# Side-chain replacements in a nanobody against an ArnR1-like protein

The target was an ArnR1-like winged helix-turn-helix domain-containing protein from Methanomicrobiales, possibly one domain of it.

Target sequence: MSGRRTAFEIYWEILVFCRTPQSFTAIINRCDLNSKTGQEYLRFLVEKGYIVEVAEGDRIRYVATERAGEYTALFSSLYRKLFDAPPRFKL

Starting nanobody, numbered sequentially along the chain: QVQLQESGGGLVQPGGSLRLSCAASGDINEYDTMGWYRQSPGKQRELVATISSNGRTLHVYSVKGRFTISRENAKNAWYLQMNSLKPEDTGVYYCHAQDRSDVESWGQGTQVTVSS

Co-folded model of the target and the binder:
């Protein structure tokens, strides 16, 4: 727990960061993920409708959806009840 | 609070075109992001396209090459040109804006129906 994030904390970090459009590289750097792990998390979030892929010209960007807002609100509430503090980015 | 009003929706055959307009009561130069969302029956509202204050545009891949977002500061408005319309594009289209303080504004929605 103290040294490693759960998957739910990593989802929270990605979804908060992607409130503005982000590249894949920016996401893995901000959320401290390797390329393989980052692809797996993003694939899951896209499949579940929490992230949408958008085109900026020929470039791919990732943007959190309205459904992501429901997740981050619920997660933050639960996190505060358990830890008496808001969730925070690792980095 | 800024009010947004959509216009230009309607019934069109597959392959047809429509142009949606969003008129804002406030100064659109104060928005960071202006956009369009759509909602099909029984589904969640989804992003279609955005245009930022610096003119950068984003489109979801399902509409890339068919839809074009644009803005016209002189008319205090932004637009969605929809070409090559498909039945899957049917839904209520909402304009949306977010200012520098992250305050969001939504229009009332305009119906777009693509049916033969």
């Amino acid at each position: 727990m103290s040294g490693r994030r759960t998957a739910f904390e990593i989802y929270w970090e990605i979804l908060v960061f992607c409130r503005t459009p982000q590249s894949f590289t920016a996401i893995i750097n901000r959320c401290d993920l390797n390329s393989k792990t980052g692809q797996e998390y993003l694939r899951f979030l896209v499949e579940k409708g929490y992230i949408v892929e958008v085109a900026e010209g020929d470039r791919i960007r990732y943007v959190a959806t309205e459904r992501a807002g429901e997740y981050t609100a619920l997660f933050s509430s639960l996190y505060r009840k358990l830890f008496d503090a808001p969730p925070r980015f690792k980095l | 609070q800024v009010q947004l009003q959509e216009s230009g929706g309607g019934l069109v055959q597959p392959g047809g075109s429509l142009r949606l307009s969003c008129a804002a009561s406030g100064d659109i130069n104060e928005y960071d992001t202006m956009g369009w969302y759509r909602q099909s029956p029984g589904k969640q509202r989804e992003l279609v396209a955005t245009i930022s204050s610096n003119g950068r545009t984003l489109h979801v891949y399902s509409v890339k090459g068919r839809f074009t977002i644009s803005r016209e500061n002189a008319k205090n408005a932004w637009y969605l040109q929809m070409n090559s319309l498909k039945p899957e594009d049917t839904g209520v289209y909402y304009c949306h804006a977010q200012d520098r303080s992250d305050v969001e504004s939504w229009g009332q929605g305009t119906q777009v129906t693509v049916s033969s």

All structures and binding changes described here were computed from predicted interfaces rather than measured.

## Trial 1: Thr57Ala+Glu104Asp

Where Thr57Ala+Glu104Asp was introduced, the nanobody's predicted affinity climbed. In CDR2, threonine and alanine alike only grazed target Ala55 and Glu56, and neither acid at CDR3 position 104 made a lasting contact. The new feature was next door, where binder Arg56 now packed against target Glu56. Removing the branched threonine may have let the loop settle, but neither replacement was tested alone. Both entered the parent sequence.

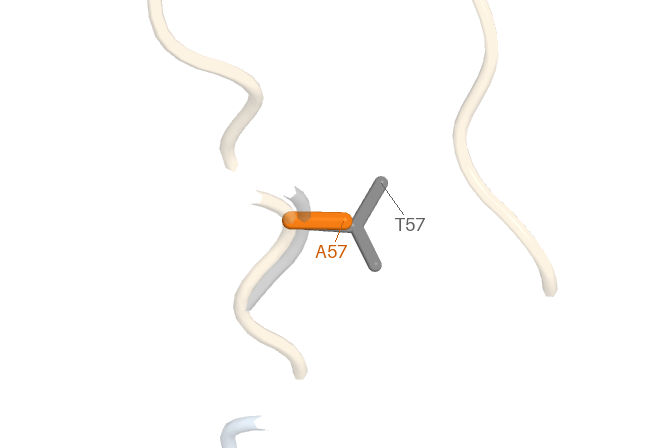
Thr57Ala, with no target residue near enough to draw; in the close-ups, old side chains are gray, new ones orange and target residues blue. Here and below, any dashes link polar atoms that lie close in one sampled model; only those that persist from model to model count as bonds in the text.

## Trial 2: Leu58Asn

The predicted consequence of Leu58Asn was greatly weakened binding. This CDR2 leucine had rested on target Pro21, Val54 and Glu56, whereas the asparagine variant could not be placed reliably. Pro21 and Val54 offer a largely nonpolar surface, where an amide would probably shed water without finding hydrogen-bond partners. Leucine stayed.

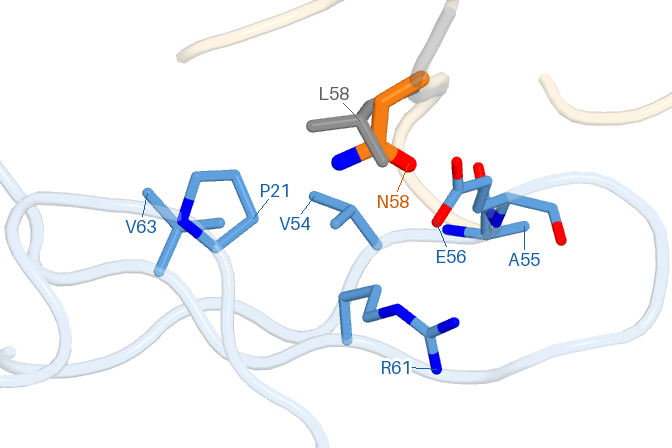
Leu58Asn overlaid on the parent's pose, with target Pro21, Val54, Ala55, Glu56, Arg61 and Val63.

## Trial 3: Asp102Thr

Given Asp102Thr, the variant was expected to roughly equal the parent sequence in binding. Neither side chain at this CDR3 position engaged the target consistently, so removing the charge apparently cost nothing in this background. The aspartate was kept.

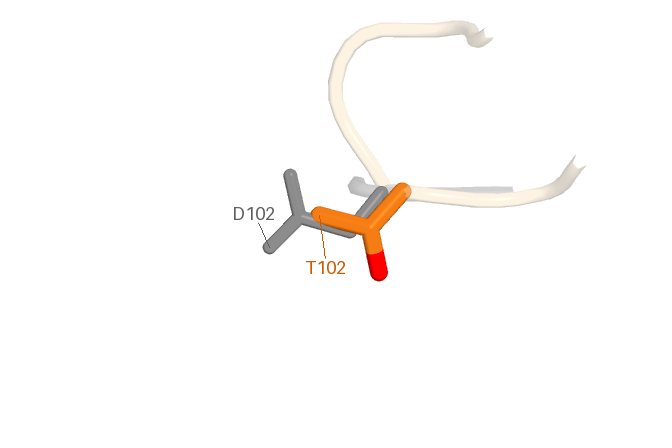
Asp102Thr, with no target residue close enough to show.

## Trial 4: Arg56Gly

The Arg56Gly variant's modelled grip was far looser than before. The CDR2 arginine had both packed against target Glu56 and formed a salt bridge with it, despite lying near the like charge of target Arg61. With glycine, no dependable pose emerged. I would infer that the acid's partner mattered more than any nearby repulsion, though glycine may also have loosened the loop. Arginine remained.

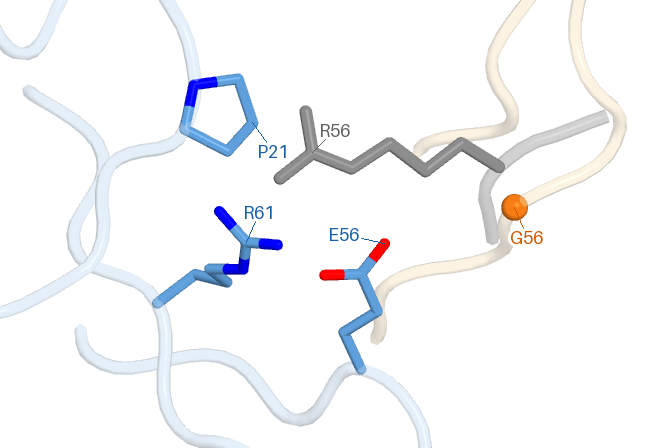
Arg56Gly beside target Pro21, Glu56 and Arg61.

## Trial 5: His59Ile

The His59Ile variant was predicted to keep about the affinity of the parent sequence. Binder residue 59, in CDR2, made a backbone-to-backbone hydrogen bond with Ala55 in a target strand, and isoleucine preserved it. A main-chain bond can survive a considerable change of side chain, which likely explains the tolerance. Histidine was retained.

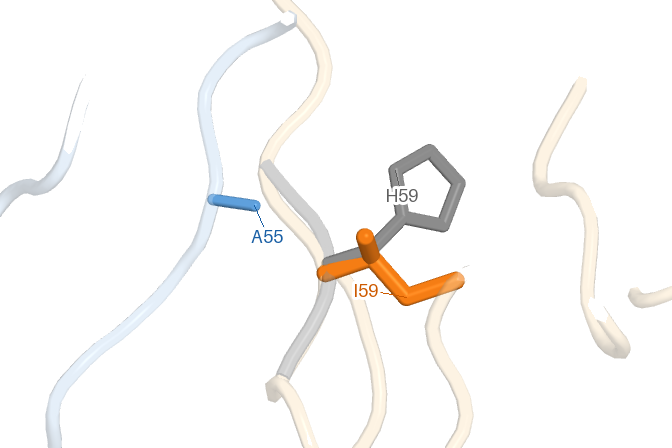
His59Ile with target Ala55.

## Trial 6: Arg56Leu

With Arg56Leu in place, computed affinity fell steeply. Arginine's packing and ion pair with target Glu56 gave way to a complex with no well-defined arrangement. Leucine supplies hydrocarbon bulk but is shorter and cannot pair with a carboxylate, suggesting that bulk alone was insufficient here. The replacement was dropped.

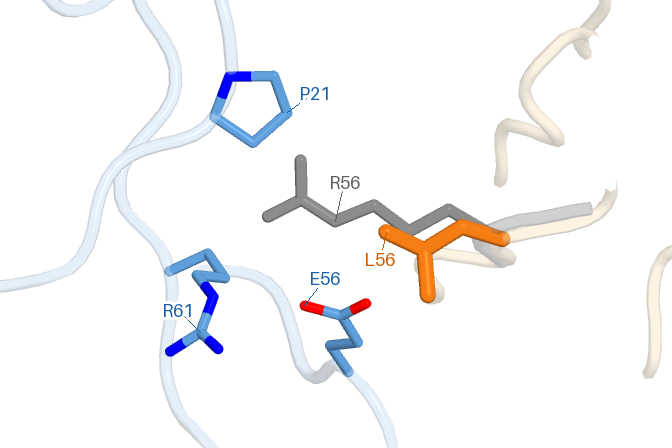
Arg56Leu superposed on the parent's pose, with target Pro21, Glu56 and Arg61.

## Trial 7: Ala57His+Leu58Trp

Ala57His+Leu58Trp resulted in much weaker predicted binding. Binder Ala57 had merely brushed target Ala55 and Glu56, while Leu58 lay on Pro21, Val54 and Glu56. With rings at both positions, the nanobody's placement became uncertain. Crowding against the target strand is plausible, although the two effects cannot be separated. Neither was kept.

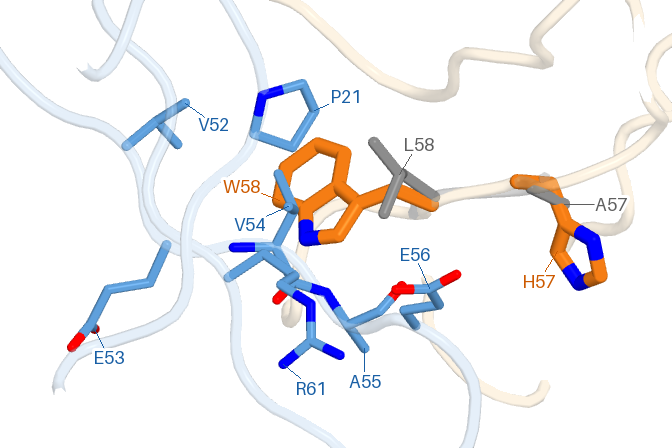
Ala57His+Leu58Trp laid onto the parent's pose, with target Pro21, Val52 through Glu56, and Arg61.

## Trial 8: Arg56Tyr+His59Lys

Given Arg56Tyr+His59Lys, the variant was expected to fall far short of the parent sequence. No convincing pose remained to replace the one in which binder Arg56 paired with target Glu56 and His59 bonded to the backbone of target Ala55. The earlier single replacements make loss of arginine the likelier cause, but lysine could have contributed. The parent sequence stood.

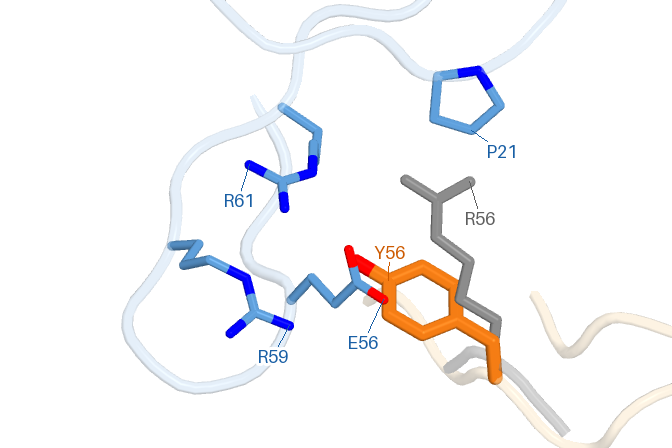
Arg56Tyr placed on the parent's pose, with target Pro21, Glu56, Arg59 and Arg61.

## Trial 9: Arg56His+Leu58Gly

The Arg56His+Leu58Gly variant's predicted hold was looser than before. Histidine still packed on target Glu56, with a hydrogen bond in place of the salt bridge. Glycine gave up leucine's packing and only skimmed target Val54 and Ala55.

Elsewhere, binder Leu47 gained contact with target Val52, binder Asp102 packed and formed a salt bridge with target Arg19, and binder Tyr61 lost contact with target Ile60. The nanobody seems to have shifted, with the new contacts failing to make up for the old. Both replacements were discarded.

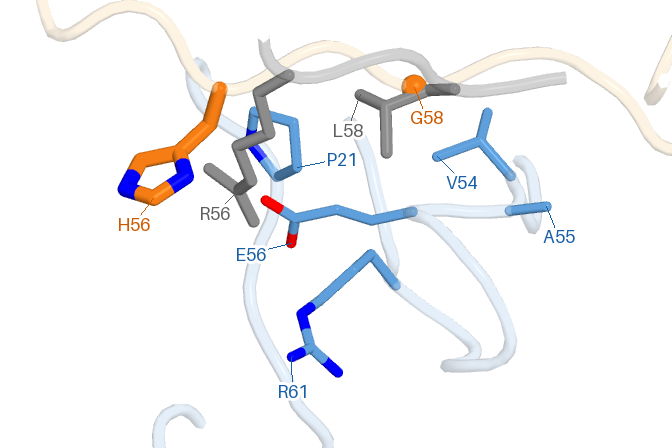
Arg56His+Leu58Gly with target Pro21, Val54, Ala55, Glu56 and Arg61.

## Trial 10: Tyr31Phe+Leu58Tyr

The Tyr31Phe+Leu58Tyr variant was predicted to lose a great deal of affinity. Tyr31, in CDR1, had no persistent target contact, whereas Leu58 sat directly on target Pro21, Val54 and Glu56. The variant had no trustworthy binding geometry. Suspicion falls on the larger ring at position 58, though this pair alone could not establish that. Neither was adopted.

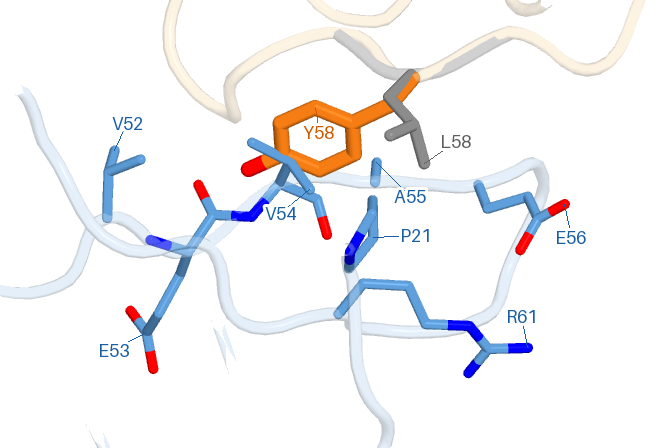
Leu58Tyr overlaid on the parent's pose, with target Pro21, Val52 through Glu56, and Arg61.

## Trial 11: Leu58Phe

Where Leu58Phe was made, modelled affinity dropped sharply. Leucine's seat on target Pro21, Val54 and Glu56 was again exchanged for an unresolved pose, this time through a single replacement. Since phenylalanine is thoroughly nonpolar, size or shape was the probable obstacle: a rigid ring may hold CDR2 away from the strand it bonds to. Leucine stayed.

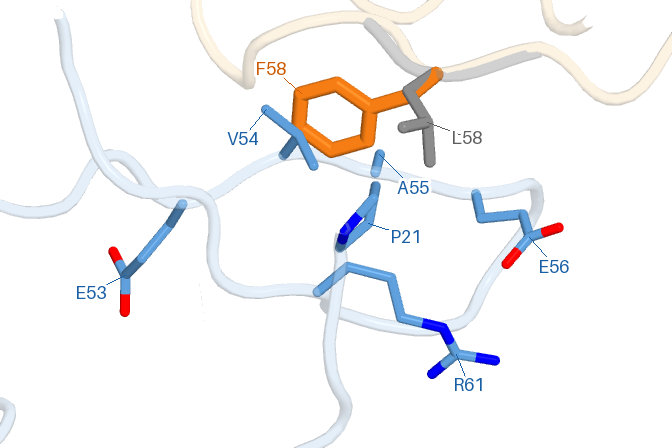
Leu58Phe superposed on the parent's pose, with target Pro21, Glu53 through Glu56, and Arg61.

## Trial 12: Leu58Ala

The computed consequence of Leu58Ala was strengthened binding. Alanine no longer packed on target Pro21 but still did so on Val54 and Glu56, and binder Asp102 gained a salt bridge with target Arg19. That bridge had also appeared in the variant carrying Gly58, so a smaller residue here may let CDR3 approach the target. Unlike glycine, alanine keeps a methyl group for packing. Ala58 joined the parent sequence.

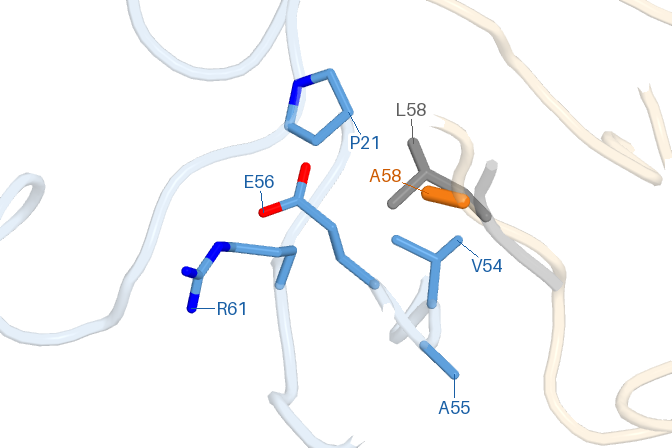
Leu58Ala with target Pro21, Val54, Ala55, Glu56 and Arg61.

## Trial 13: Ala57Pro

Given Ala57Pro, the variant was expected to bind about as well as the parent sequence. Alanine had lightly touched target Ala55, Glu56 and Gly57, and proline brushed only the first two. Framework Lys64 also lost its hydrogen bond to the backbone of target Gly57. The loop apparently accommodated proline, and that bond seemed dispensable in this variant. Alanine was retained.

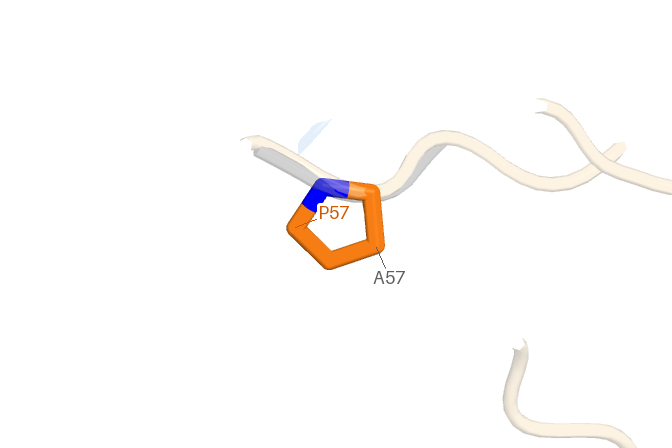
Ala57Pro, with no target residue within drawing range.

## Trial 14: Gln98Met

The Gln98Met variant's predicted grip was tighter than before. In CDR3, glutamine had scarcely reached Arg19 in a target helix, whereas methionine packed against it. Arginine has a hydrocarbon stem and a flat guanidinium face, either of which can support a flexible nonpolar side chain. That closer fit probably explains the gain, and Met98 was carried forward.

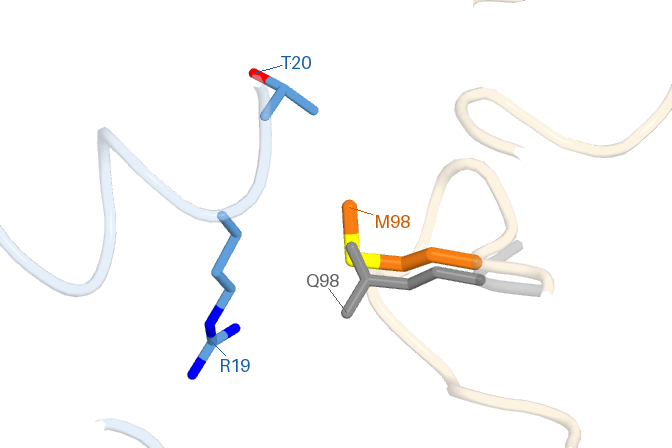
Gln98Met with target Arg19 and Thr20.

## Trial 15: Asn29Ser+Tyr31Phe

The Asn29Ser+Tyr31Phe variant was predicted to retain roughly the parent's affinity. Neither CDR1 position held a stable target contact before or after. The tolerance of Phe31 here supports the view that Tyr58 caused the loss in trial 10. The parent sequence was left unchanged.

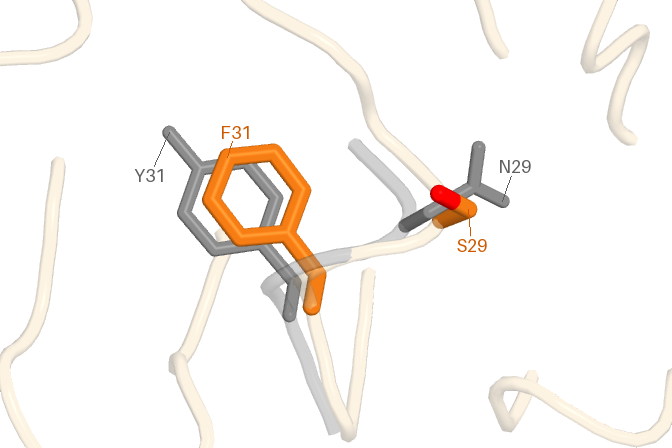
Asn29Ser+Tyr31Phe, with no target residue near enough to appear.

## Trial 16: Asn54Asp

With Asn54Asp, computed affinity was essentially preserved. Although it belongs to CDR2, binder residue 54 made no regular contact as either amide or acid, so the added charge presumably had no partner to attract or repel. Asparagine stayed.

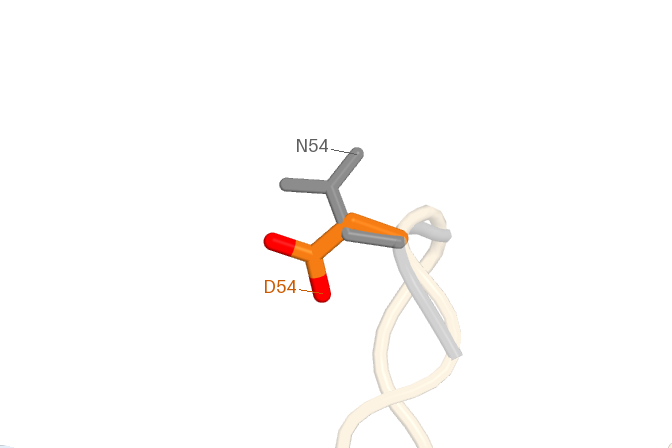
Asn54Asp, with no target residue close enough to draw.

## Trial 17: Gly55Asp

Gly55Asp left predicted binding much as it was. Neither residue engaged the target in a sustained way. Even directly beside binder Arg56, this CDR2 position evidently had room for a charged side chain. The replacement was not taken up.

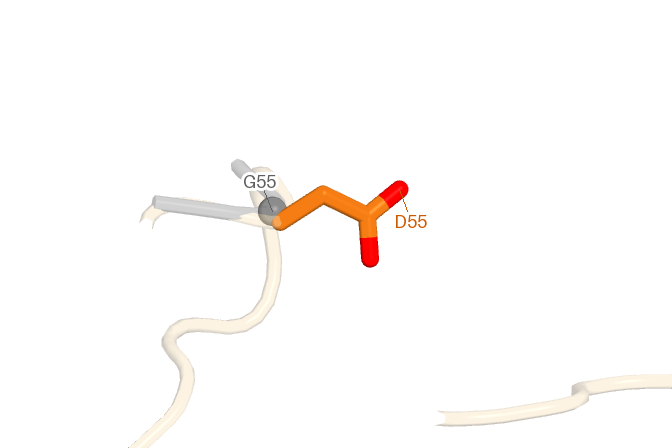
Gly55Asp, with no target residue in range to show.

## Trial 18: Asp102Glu

Given Asp102Glu, the variant was expected to match the parent sequence approximately. Both acids formed the salt bridge from CDR3 to target Arg19. These flexible partners could probably absorb an extra methylene without gaining anything from it. Aspartate remained.

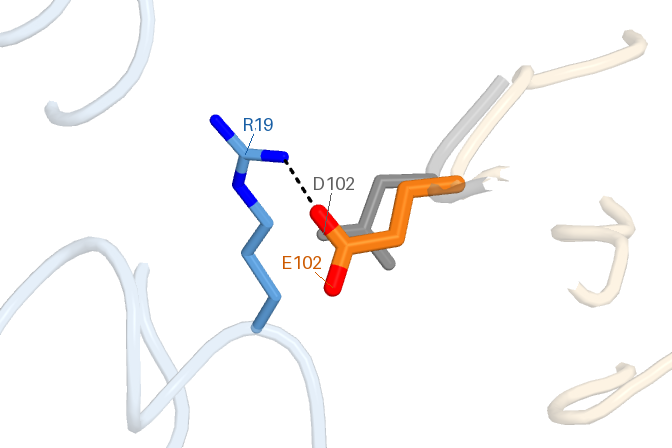
Asp102Glu with target Arg19.

## Trial 19: Met98Glu

The Met98Glu variant's modelled hold was far looser than before. Methionine had packed on target Arg19, but glutamate made only glancing contact and formed no salt bridge, despite its complementary charge. Glutamine had likewise fitted loosely, suggesting that this position rewards nonpolar packing. The cost of desolvating an unpaired carboxylate, or repulsion from binder Asp102, might explain the size of the loss. Methionine was kept.

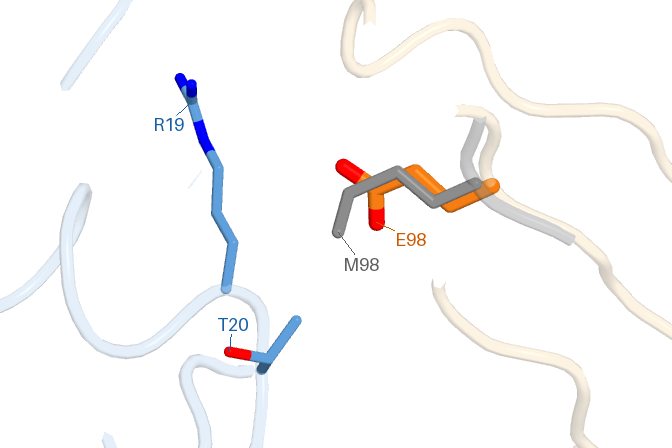
Met98Glu with target Arg19 and Thr20.

## What the predictions favored at this target

The best design was the one from trial 14, carrying Thr57Ala+Leu58Ala+Gln98Met+Glu104Asp. It was predicted to bind far better than the starting nanobody, with a confidently modelled interface.

Final sequence: QVQLQESGGGLVQPGGSLRLSCAASGDINEYDTMGWYRQSPGKQRELVATISSNGRAAHVYSVKGRFTISRENAKNAWYLQMNSLKPEDTGVYYCHAMDRSDVDSWGQGTQVTVSS

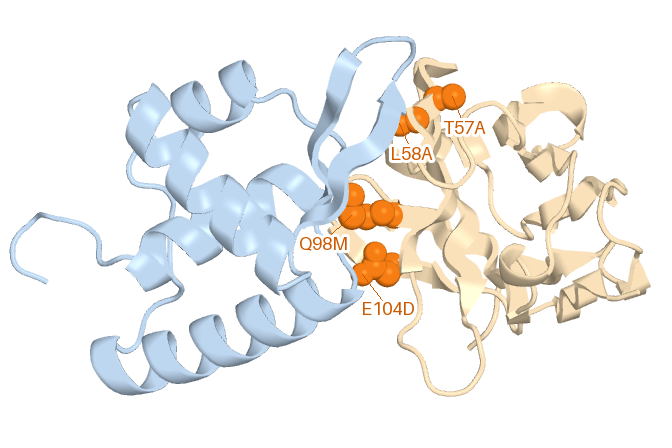
The whole final complex, with the target pale blue, the binder pale orange and side chains that differ from the start as orange spheres.

The interface centered on the target strand around Glu53 to Glu56. Binder His59 bonded to the backbone of target Ala55, Tyr61 covered Glu53, Val54 and Ala55, and Lys64 packed on Ala55 and bonded to the Gly57 backbone. Around these, binder Thr50 lay on target Pro21 and Leu47 on Val63, while Arg45 and Trp106 packed on Glu66, the arginine also forming a salt bridge. Of these binder positions, only 59 was varied, and it accepted isoleucine.

The predictions favored arginine at binder position 56, facing target Glu56. Its contact in the final model was packing, without the salt bridge seen earlier, so its length and shape may matter alongside its charge. They favored a small nonpolar residue at 58, with alanine ahead of leucine. Against target Arg19, they favored methionine at 98, with aspartate or glutamate serving equally at 102 to make the ion pair. Binder positions 29, 31, 54 and 55 tolerated the replacements tried, and 57 accepted proline as well as alanine.

The predictions argued against giving up Arg56, placing asparagine or an aromatic ring at 58, and putting glutamate at 98 merely because an arginine lies opposite.